# Nanobody contacts with a Eubacteriales carrier domain

The target is a carrier domain-containing protein from Eubacteriales.

Target sequence, possibly one domain of the protein: MEERVKEIIAEAFEELNAQMDADDQILFDEDLNLIGSKGILDSLSFVTLIAIIEDLISEHLDKSIIIVNDKAFSQDRSPFHSVSSLTHYITDLLMEEG

Starting nanobody, numbered sequentially along the chain: QVQLVETGGGLVQTGGSLRLSCKASGRTSSIFIMGWFRQAPGKERDFVAKIAVVFPGTTYADSVKGRFTISRDNASNMVYLLMNNLKPEDTAVYYCAAELDLNFGQTGEEYYDYWGQGTQVTVSS

Folding the sequences together gives this model.
């Protein structure tokens, strides 16, 4: 499941990049910081990325999940700070959906 | 970076109302959460309320629920705190704060990246 989630996130970055100017392209990396003090995404780009990921999960895995939810908010540190933390968090959500 | 400026503080009688404003400027596009804290003399800085900027959601400290309302105007980068039915124990310096991450379930001051200089609110008996 985690490898499937990594592939979906990489595809979501390709879609996000298609909406961005050539000078604003994001090079996908598993260690990329997303939001927070070291994050590279502004708030609109983050919302867009999350929406794309949710759509791809519905398309490829036939599952409907909401990524920004109460489970994310109960953690000591936001799961959205990096590609790695986001991947792990989405994998956990999908395993719970069963 | 991000600059936060509070206005609207002052002296008010018990039972009165005030509206605080916070203007954010600079690199505001990375802000996910805006909040209000307060510090009474000799006390720790306490959480009052917060609002998510690009997602729905507000949270209030129990001591202010039903009396205080946080709101936002994203077009002007403003956050407001409407304080009704004020009590002497609401007397404090009120601080606006901004978070660049989405730790919405957390109310500790350590989660906030930027702070205003504060505005004094004094509620007389």
């Amino acid at each position: 499941m985690e490898e499937r989630v990594k592939e979906i996130i990489a595809e979501a970055f390709e879609e996000l990049n298609a909406q961005m100017d050539a000078d604003d392209q994001i090079l996908f990396d598993e260690d990329l910081n997303l939001i927070g003090s070291k994050g590279i995404l502004d708030s609109l780009s983050f919302v867009t990325l999350i929406a794309i990921i949710e759509d791809l999960i519905s398309e490829h895995l036939d599952k409907s999940i909401i990524i920004v939810n109460d489970k994310a908010f109960s953690q000591d540190r936001s799961p959205f700070h990096s590609v790695s933390s986001l991947t792990h968090y989405i994998t956990d959500l999908l395993m719970e959906e069963g | 970076q991000v600059q936060l400026v509070e206005t609207g503080g002052g002296l008010v009688q018990t039972g009165g109302s005030l509206r605080l404003s916070c203007k954010a400027s600079g690199r505001t596009s990375s802000i996910f959460i805006m909040g209000w804290f307060r510090q009474a003399p000799g006390k720790e800085r306490d959480f009052v309320a917060k609002i998510a900027v690009v997602f729905p959601g507000t949270t209030y400290a129990d001591s202010v629920k039903g009396r205080f309302t946080i709101s936002r105007d994203n077009a002007s980068n403003m956050v407001y705190l409407l304080m009704n039915n004020l009590k002497p124990e609401d007397t404090a310096v009120y601080y606006c704060a901004a978070e660049l991450d989405l730790n919405f379930g957390q109310t500790g001051e350590e989660y906030y990246d930027y702070w205003g200089q504060g505005t004094q609110v004094t509620v007389s008996s």

All structures and outcomes here were computed, and none was confirmed by experiment.

## The CDR1 and CDR3 loops

The first candidate changed the nanobody's serine 29 to leucine in CDR1 and phenylalanine 104 to asparagine in CDR3. Predicted affinity decreased sharply. Ser29 had rested against target Asp42 and hydrogen-bonded through its backbone to target Ser43, while Phe104 had lain against target Phe73. The edited nanobody could not be placed reliably, so its contacts were unknown. Either crowding at position 29 or the loss of a nonpolar surface at 104 could have been responsible. The starting design remained the current lead.

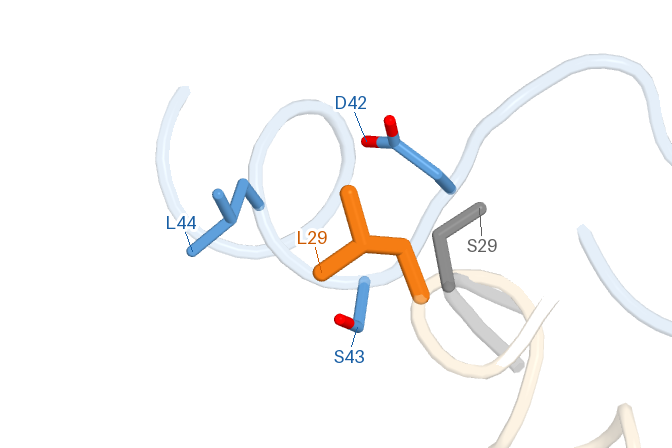
Serine 29 to leucine beside target Asp42, Ser43 and Leu44, with the old side chain gray, the new one orange and target residues blue. Dashes in these pictures mark polar contacts in a single prediction; some don't hold up in repeat predictions, and the text doesn't count them.

Changing leucine 100 to serine, in CDR3, was expected to reduce affinity, and the edit was dropped. Both residues formed a backbone hydrogen bond with target Gly36, but only leucine also pressed against it. Farther along the loop, Asn103 lost its close fit with target Ser78, and Tyr111 lost its hydrogen bond to the backbone of target Asp76. Glycine leaves the target's backbone exposed, and leucine probably covered that spot in a way that helped seat the loop.

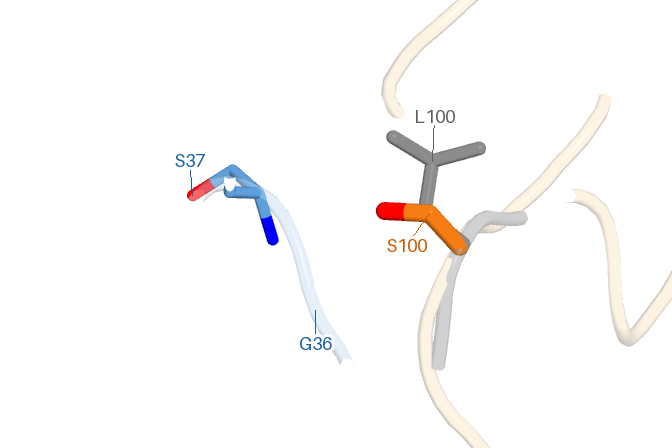
Leucine 100 to serine, with target Gly36 and Ser37.

## Around the target's Phe73

The next candidate changed glycine 57 to glutamate in CDR2, and the modelled interface improved. Gly57 had made no consistent contact, whereas Glu57 reached target Phe73. Although glutamate ends in a charge, its methylene groups can lie against an aromatic ring, and this added surface may explain the gain. The candidate became the current lead.

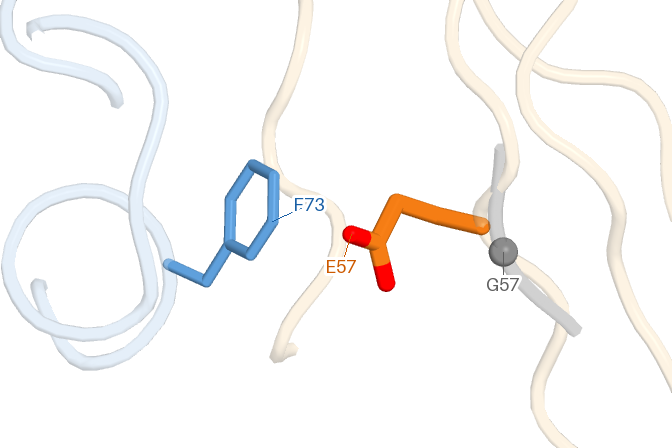
Glycine 57 to glutamate, with target Phe73.

Isoleucine 31 to leucine in CDR1, together with glycine 105 to phenylalanine in CDR3, left predicted affinity about the same. Residue 31 only grazed target Ser43 in either form. Phe105 kept glycine's backbone hydrogen bond to target Phe73 and laid its ring against target Asp70, Phe73 and Ser74. Leu100 also gained contact with target Ser37, and Leu102 with target Ile35 and Phe46, but Gln106 lost its hydrogen bond to the backbone of target Gln75. A broader contact surface thus brought no net benefit, and neither edit was kept.

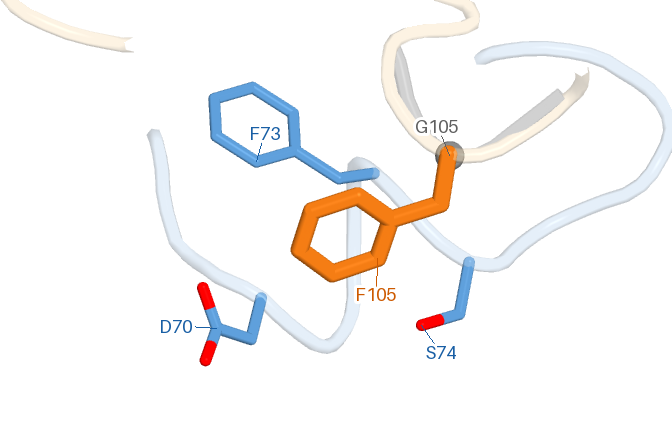
Glycine 105 to phenylalanine, with target Asp70, Phe73 and Ser74.

A candidate with only leucine 102 to phenylalanine, in CDR3, was far inferior by the score. Leu102 had sat against target Phe73 and Phe80, and Phe102 kept both partners while adding target Val68. An aromatic ring would seem well suited to such nonpolar neighbours, and the contacts did not explain the drop. The current lead was unchanged.

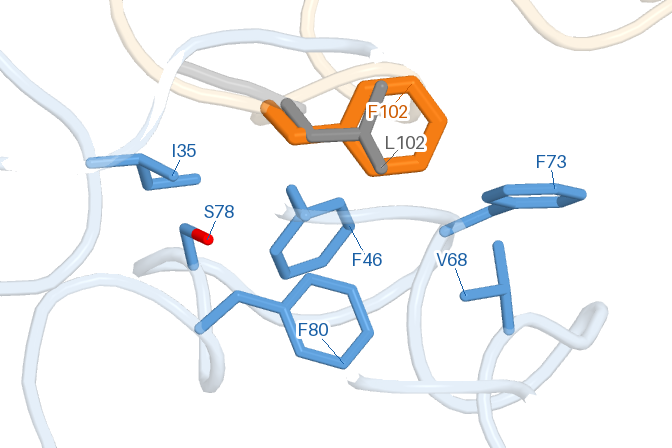
Leucine 102 to phenylalanine, with target Ile35, Phe46, Val68, Phe73, Ser78 and Phe80.

Leucine 102 to phenylalanine was then combined with glutamine 106 to alanine, also in CDR3. Predicted affinity increased over the current lead. Phe102 again met target Phe73 and Phe80, and this time its backbone hydrogen-bonded to target Ser78. Ala106 gave up glutamine's bond to the backbone of target Gln75 and settled against target Asp76. Elsewhere, Phe55 reached target Phe73 and Asp101 bonded to target His81. Against these gains, Val54 parted from target Ser43, Tyr111 lost its bond to target Asp76, and Glu57 came near the like charge of target Asp70.

This candidate differed from the previous one only at position 106, so alanine made the difference when Phe102 was present. Perhaps the shorter side chain let CDR3 shift to accommodate the ring, though alanine was never tested alone. Both edits were carried forward.

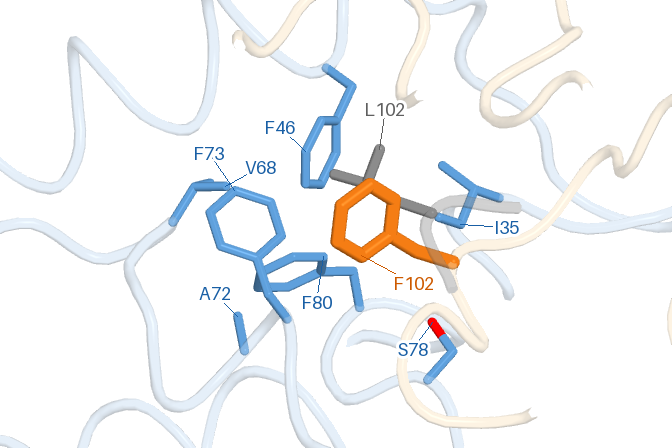
Leucine 102 to phenylalanine, with target Ile35, Phe46, Val68, Ala72, Phe73, Ser78 and Phe80.

## CDR3 along the target's Phe73 to His81

With aspartate 101 to leucine and phenylalanine 104 to leucine, both in CDR3, the modelled interface deteriorated greatly. Asp101 had touched target Ile35 and Gly36 while hydrogen-bonding to target Ser78 and His81. Leu101 stayed against the same Ile35 and Gly36 and bonded to Ser78 through its backbone, but the His81 bond disappeared. Leu104 still touched target Phe73. Phe102 gained target Phe46 and Val68, while Phe55 lost target Phe46 and Phe73. Removing the carboxylate from its polar partners was a plausible cost, but it could not be separated from removing the ring at 104. Both edits were discarded.

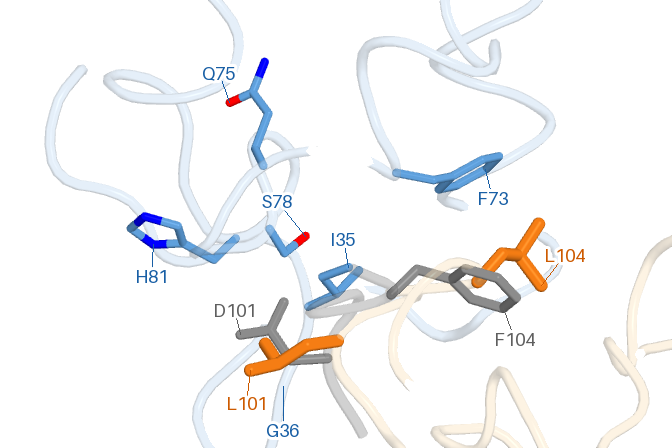
Aspartate 101 to leucine and phenylalanine 104 to leucine, with target Ile35, Gly36, Phe73, Gln75, Ser78 and His81.

Glycine 105 to tyrosine was expected to hurt badly and was not adopted. In the current lead, Gly105 made backbone hydrogen bonds with target Phe73 and Gln75, whereas the tyrosine version yielded no dependable binding geometry. Phenylalanine had been tolerated here earlier, alongside another edit, so bulk alone was an incomplete explanation. The added hydroxyl may have mattered, or the loop may have had less room once it carried Phe102 and Ala106.

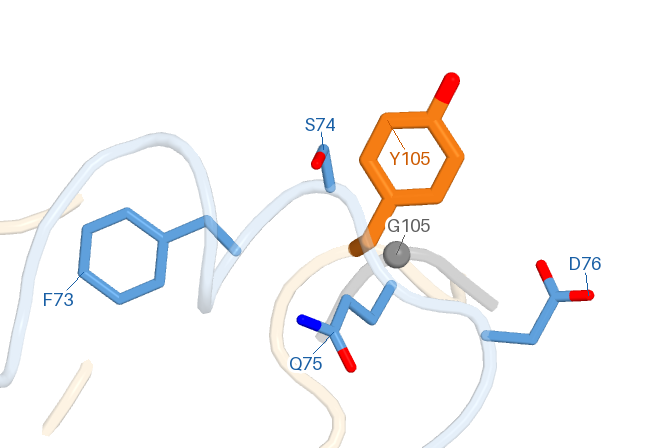
Glycine 105 to tyrosine, with target Phe73, Ser74, Gln75 and Asp76.

Another candidate paired phenylalanine 32 to leucine in CDR1 with phenylalanine 102 to threonine in CDR3. It was much inferior by the score. Phe32 had covered target Ile35, Ser43 and Phe46, and Phe102 had adjoined target Phe73 and Phe80. The new complex was too uncertain to show what replaced those contacts. Shrinking both side chains may have left the target's nonpolar surface poorly covered, but neither edit could be singled out. The current lead stood.

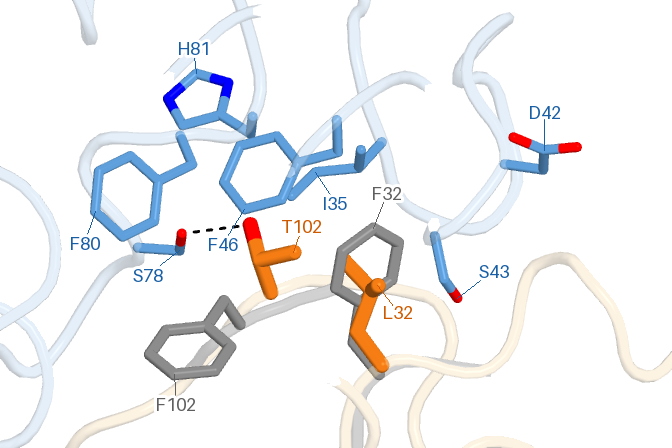
Phenylalanine 102 to threonine and phenylalanine 32 to leucine, with target Ile35, Asp42, Ser43, Phe46, Ser78, Phe80 and His81.

## The flanks of the interface

Isoleucine 31 to leucine, this time alone, decreased predicted affinity and was set aside. Both side chains merely brushed target Ser43, and the only new contact was between Val54 and that same serine. These contacts offered no explanation, although isoleucine's branching near the backbone might help shape CDR1.

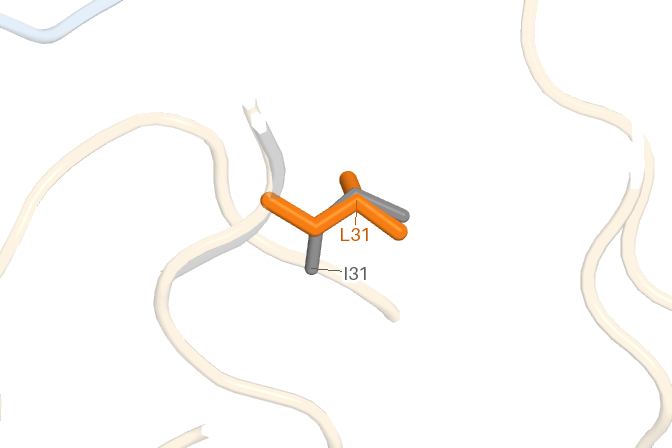
Isoleucine 31 to leucine, with no target residue close enough to be drawn.

Serine 29 to threonine in CDR1 and glycine 105 to histidine in CDR3 were together expected to reduce affinity substantially. Thr29 reproduced serine's contacts with target Asp42 and Ser43. His105 leaned on target Ser74, Gln75 and Asp76 and kept the backbone bond to target Phe73, but lost the one to Gln75. Asp101 also lost its bond to target His81. The visible disruption lay in CDR3, which pointed toward histidine without clearing threonine. Neither edit was retained.

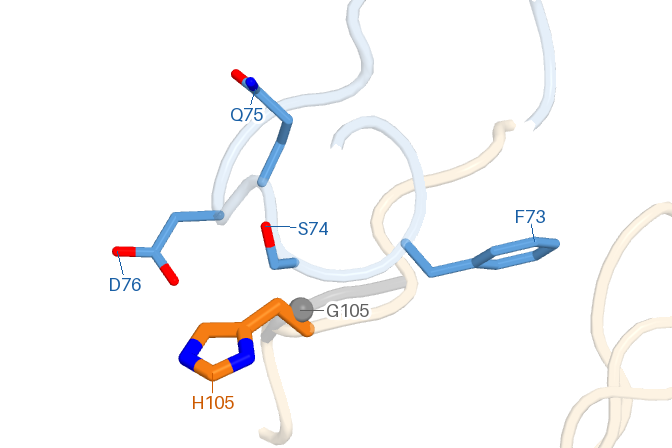
Glycine 105 to histidine, with target Phe73, Ser74, Gln75 and Asp76.

Changing phenylalanine 104 to tyrosine made no appreciable difference to the modelled interface. Either ring lay against target Phe73, and Phe102 picked up a contact with target Ala72. The hydroxyl formed no hydrogen bond with the target, suggesting that the shared ring did the useful work. The current lead kept phenylalanine.

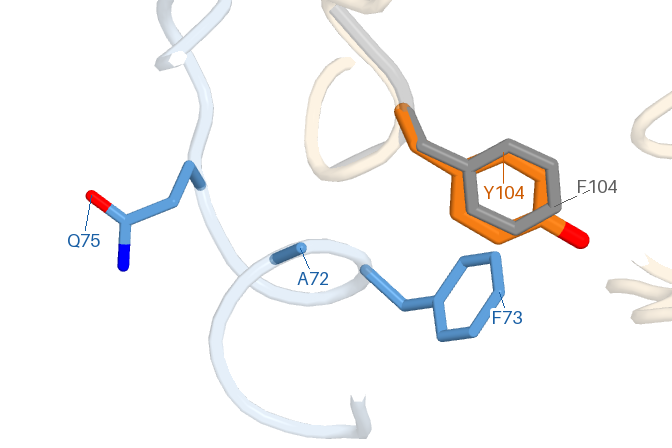
Phenylalanine 104 to tyrosine, with target Ala72, Phe73 and Gln75.

For leucine 100 to lysine, predicted affinity fell steeply, and leucine stayed. Lys100 preserved both the backbone bond and the close contact with target Gly36, so the contacts did not account for the result. Lysine's charge found no partner on the target and may have been costly to shield from water. Taken with the serine result, this suggested a preference for a sizeable nonpolar side chain.

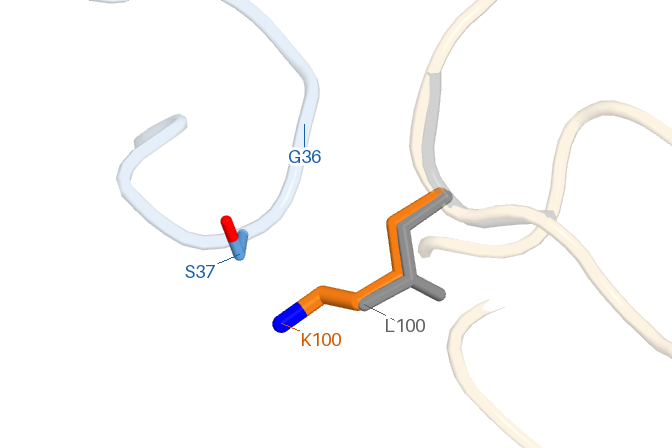
Leucine 100 to lysine, with target Gly36 and Ser37.

## Along the target's Leu41 to Val47

The next candidate made two CDR1 edits, serine 30 to tyrosine and phenylalanine 32 to methionine. It was superior by the score. Ser30 had only skimmed target Leu41, Asp42 and Ser43, whereas Tyr30 lay firmly against Leu41 and Asp42. Met32 kept phenylalanine's partners, target Ile35, Ser43 and Phe46, and Asp101 drew in against target His81. Tyrosine's broad ring plausibly added useful surface, and flexible methionine may have fitted its neighbours better, but their contributions were not separated. This became the current lead.

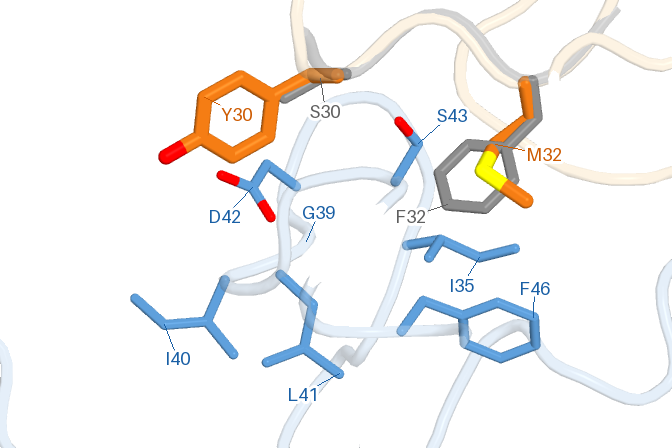
Phenylalanine 32 to methionine and serine 30 to tyrosine, with target Ile35, Gly39, Ile40, Leu41, Asp42, Ser43 and Phe46.

Methionine 32 to phenylalanine and phenylalanine 102 to leucine restored two starting residues, a combination that was expected to hurt. Both positions kept their side-chain partners, but residue 102 lost its backbone bond to target Ser78. Asp101 came away from target His81 and Leu100 from target Ser37, while Val54 gained target Ser43. The pattern suggested that Met32, Phe102 or both helped hold CDR3 against the target, and both stayed in the current lead.

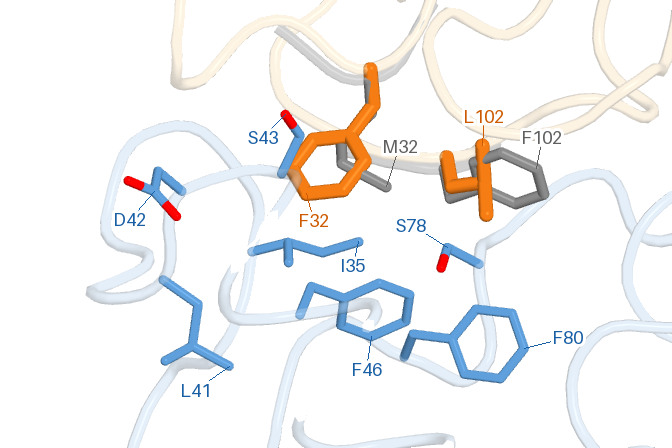
Phenylalanine 102 to leucine and methionine 32 to phenylalanine, with target Ile35, Leu41, Asp42, Ser43, Phe46, Ser78 and Phe80.

Tyrosine 30 to aspartate in CDR1 was tried with phenylalanine 55 to isoleucine in CDR2, and the modelled interface deteriorated severely. Tyr30 had covered target Leu41 and Asp42, while Phe55 had spanned target Phe46, Val47, Val68 and Phe73. No trustworthy arrangement emerged for the edited complex. Aspartate might have been repelled by target Asp42, and isoleucine might have been too short to span that nonpolar patch. Either could explain the result, and both edits were rejected.

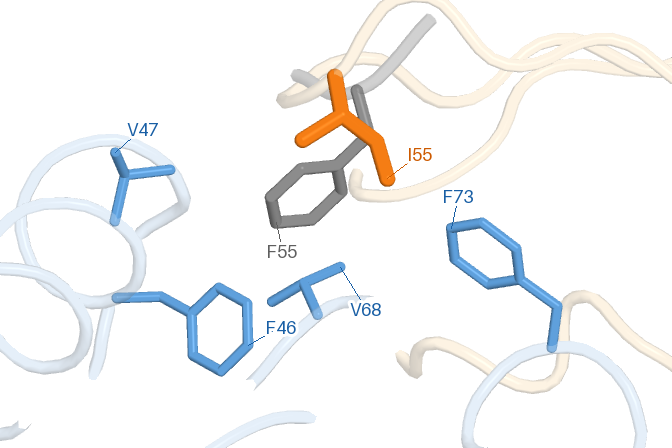
Phenylalanine 55 to isoleucine, with target Phe46, Val47, Val68 and Phe73.

## The assembled interface

The best design overall carried serine 30 to tyrosine, phenylalanine 32 to methionine, glycine 57 to glutamate, leucine 102 to phenylalanine and glutamine 106 to alanine. It was far superior to the starting nanobody by the score, and its interface was predicted with confidence.

Final nanobody: QVQLVETGGGLVQTGGSLRLSCKASGRTSYIMIMGWFRQAPGKERDFVAKIAVVFPETTYADSVKGRFTISRDNASNMVYLLMNNLKPEDTAVYYCAAELDFNFGATGEEYYDYWGQGTQVTVSS

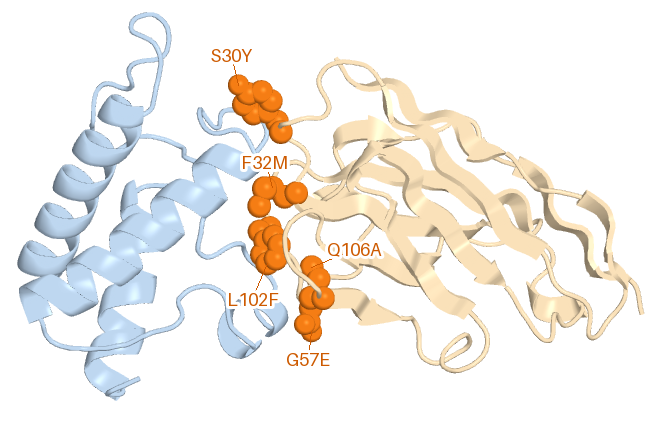
The whole final complex, with the target pale blue, the nanobody pale orange and side chains that differ from the start as orange spheres.

## What this target wants from a binder

The predictions favor broad nonpolar coverage of target Ile35, Phe46, Val47, Val68, Phe73 and Phe80. In the nanobody, Met32, Val54, Phe55, Phe102 and an aromatic ring at 104, either phenylalanine or tyrosine, supplied it. Phe102 was favored with alanine at 106 and strongly disfavored with glutamine there. Glu57 extended the cover over target Phe73 despite the nearby charge of target Asp70, and Tyr30, introduced with Met32, added cover over target Leu41 and Asp42.

They also favor keeping the hydrogen bonds around that patch. These ran from nanobody Ser29 to target Ser43, from Leu100 to target Gly36, from Asp101 to target Ser78 and His81, from Phe102 and Asn103 to target Ser78, and from Gly105 to the backbone of target Phe73 and Gln75.

The clearest edits to avoid are serine or lysine at 100, tyrosine at 105 and leucine at 31. Larger residues at 29, histidine at 105, aspartate at 30, leucine at 101 and smaller replacements for the rings at 32, 55, 102 and 104 warrant caution, although they fared poorly only in pairs and methionine suited position 32. Added contacts alone did not ensure higher predicted affinity, so each edit is best judged together with the rest of its loop.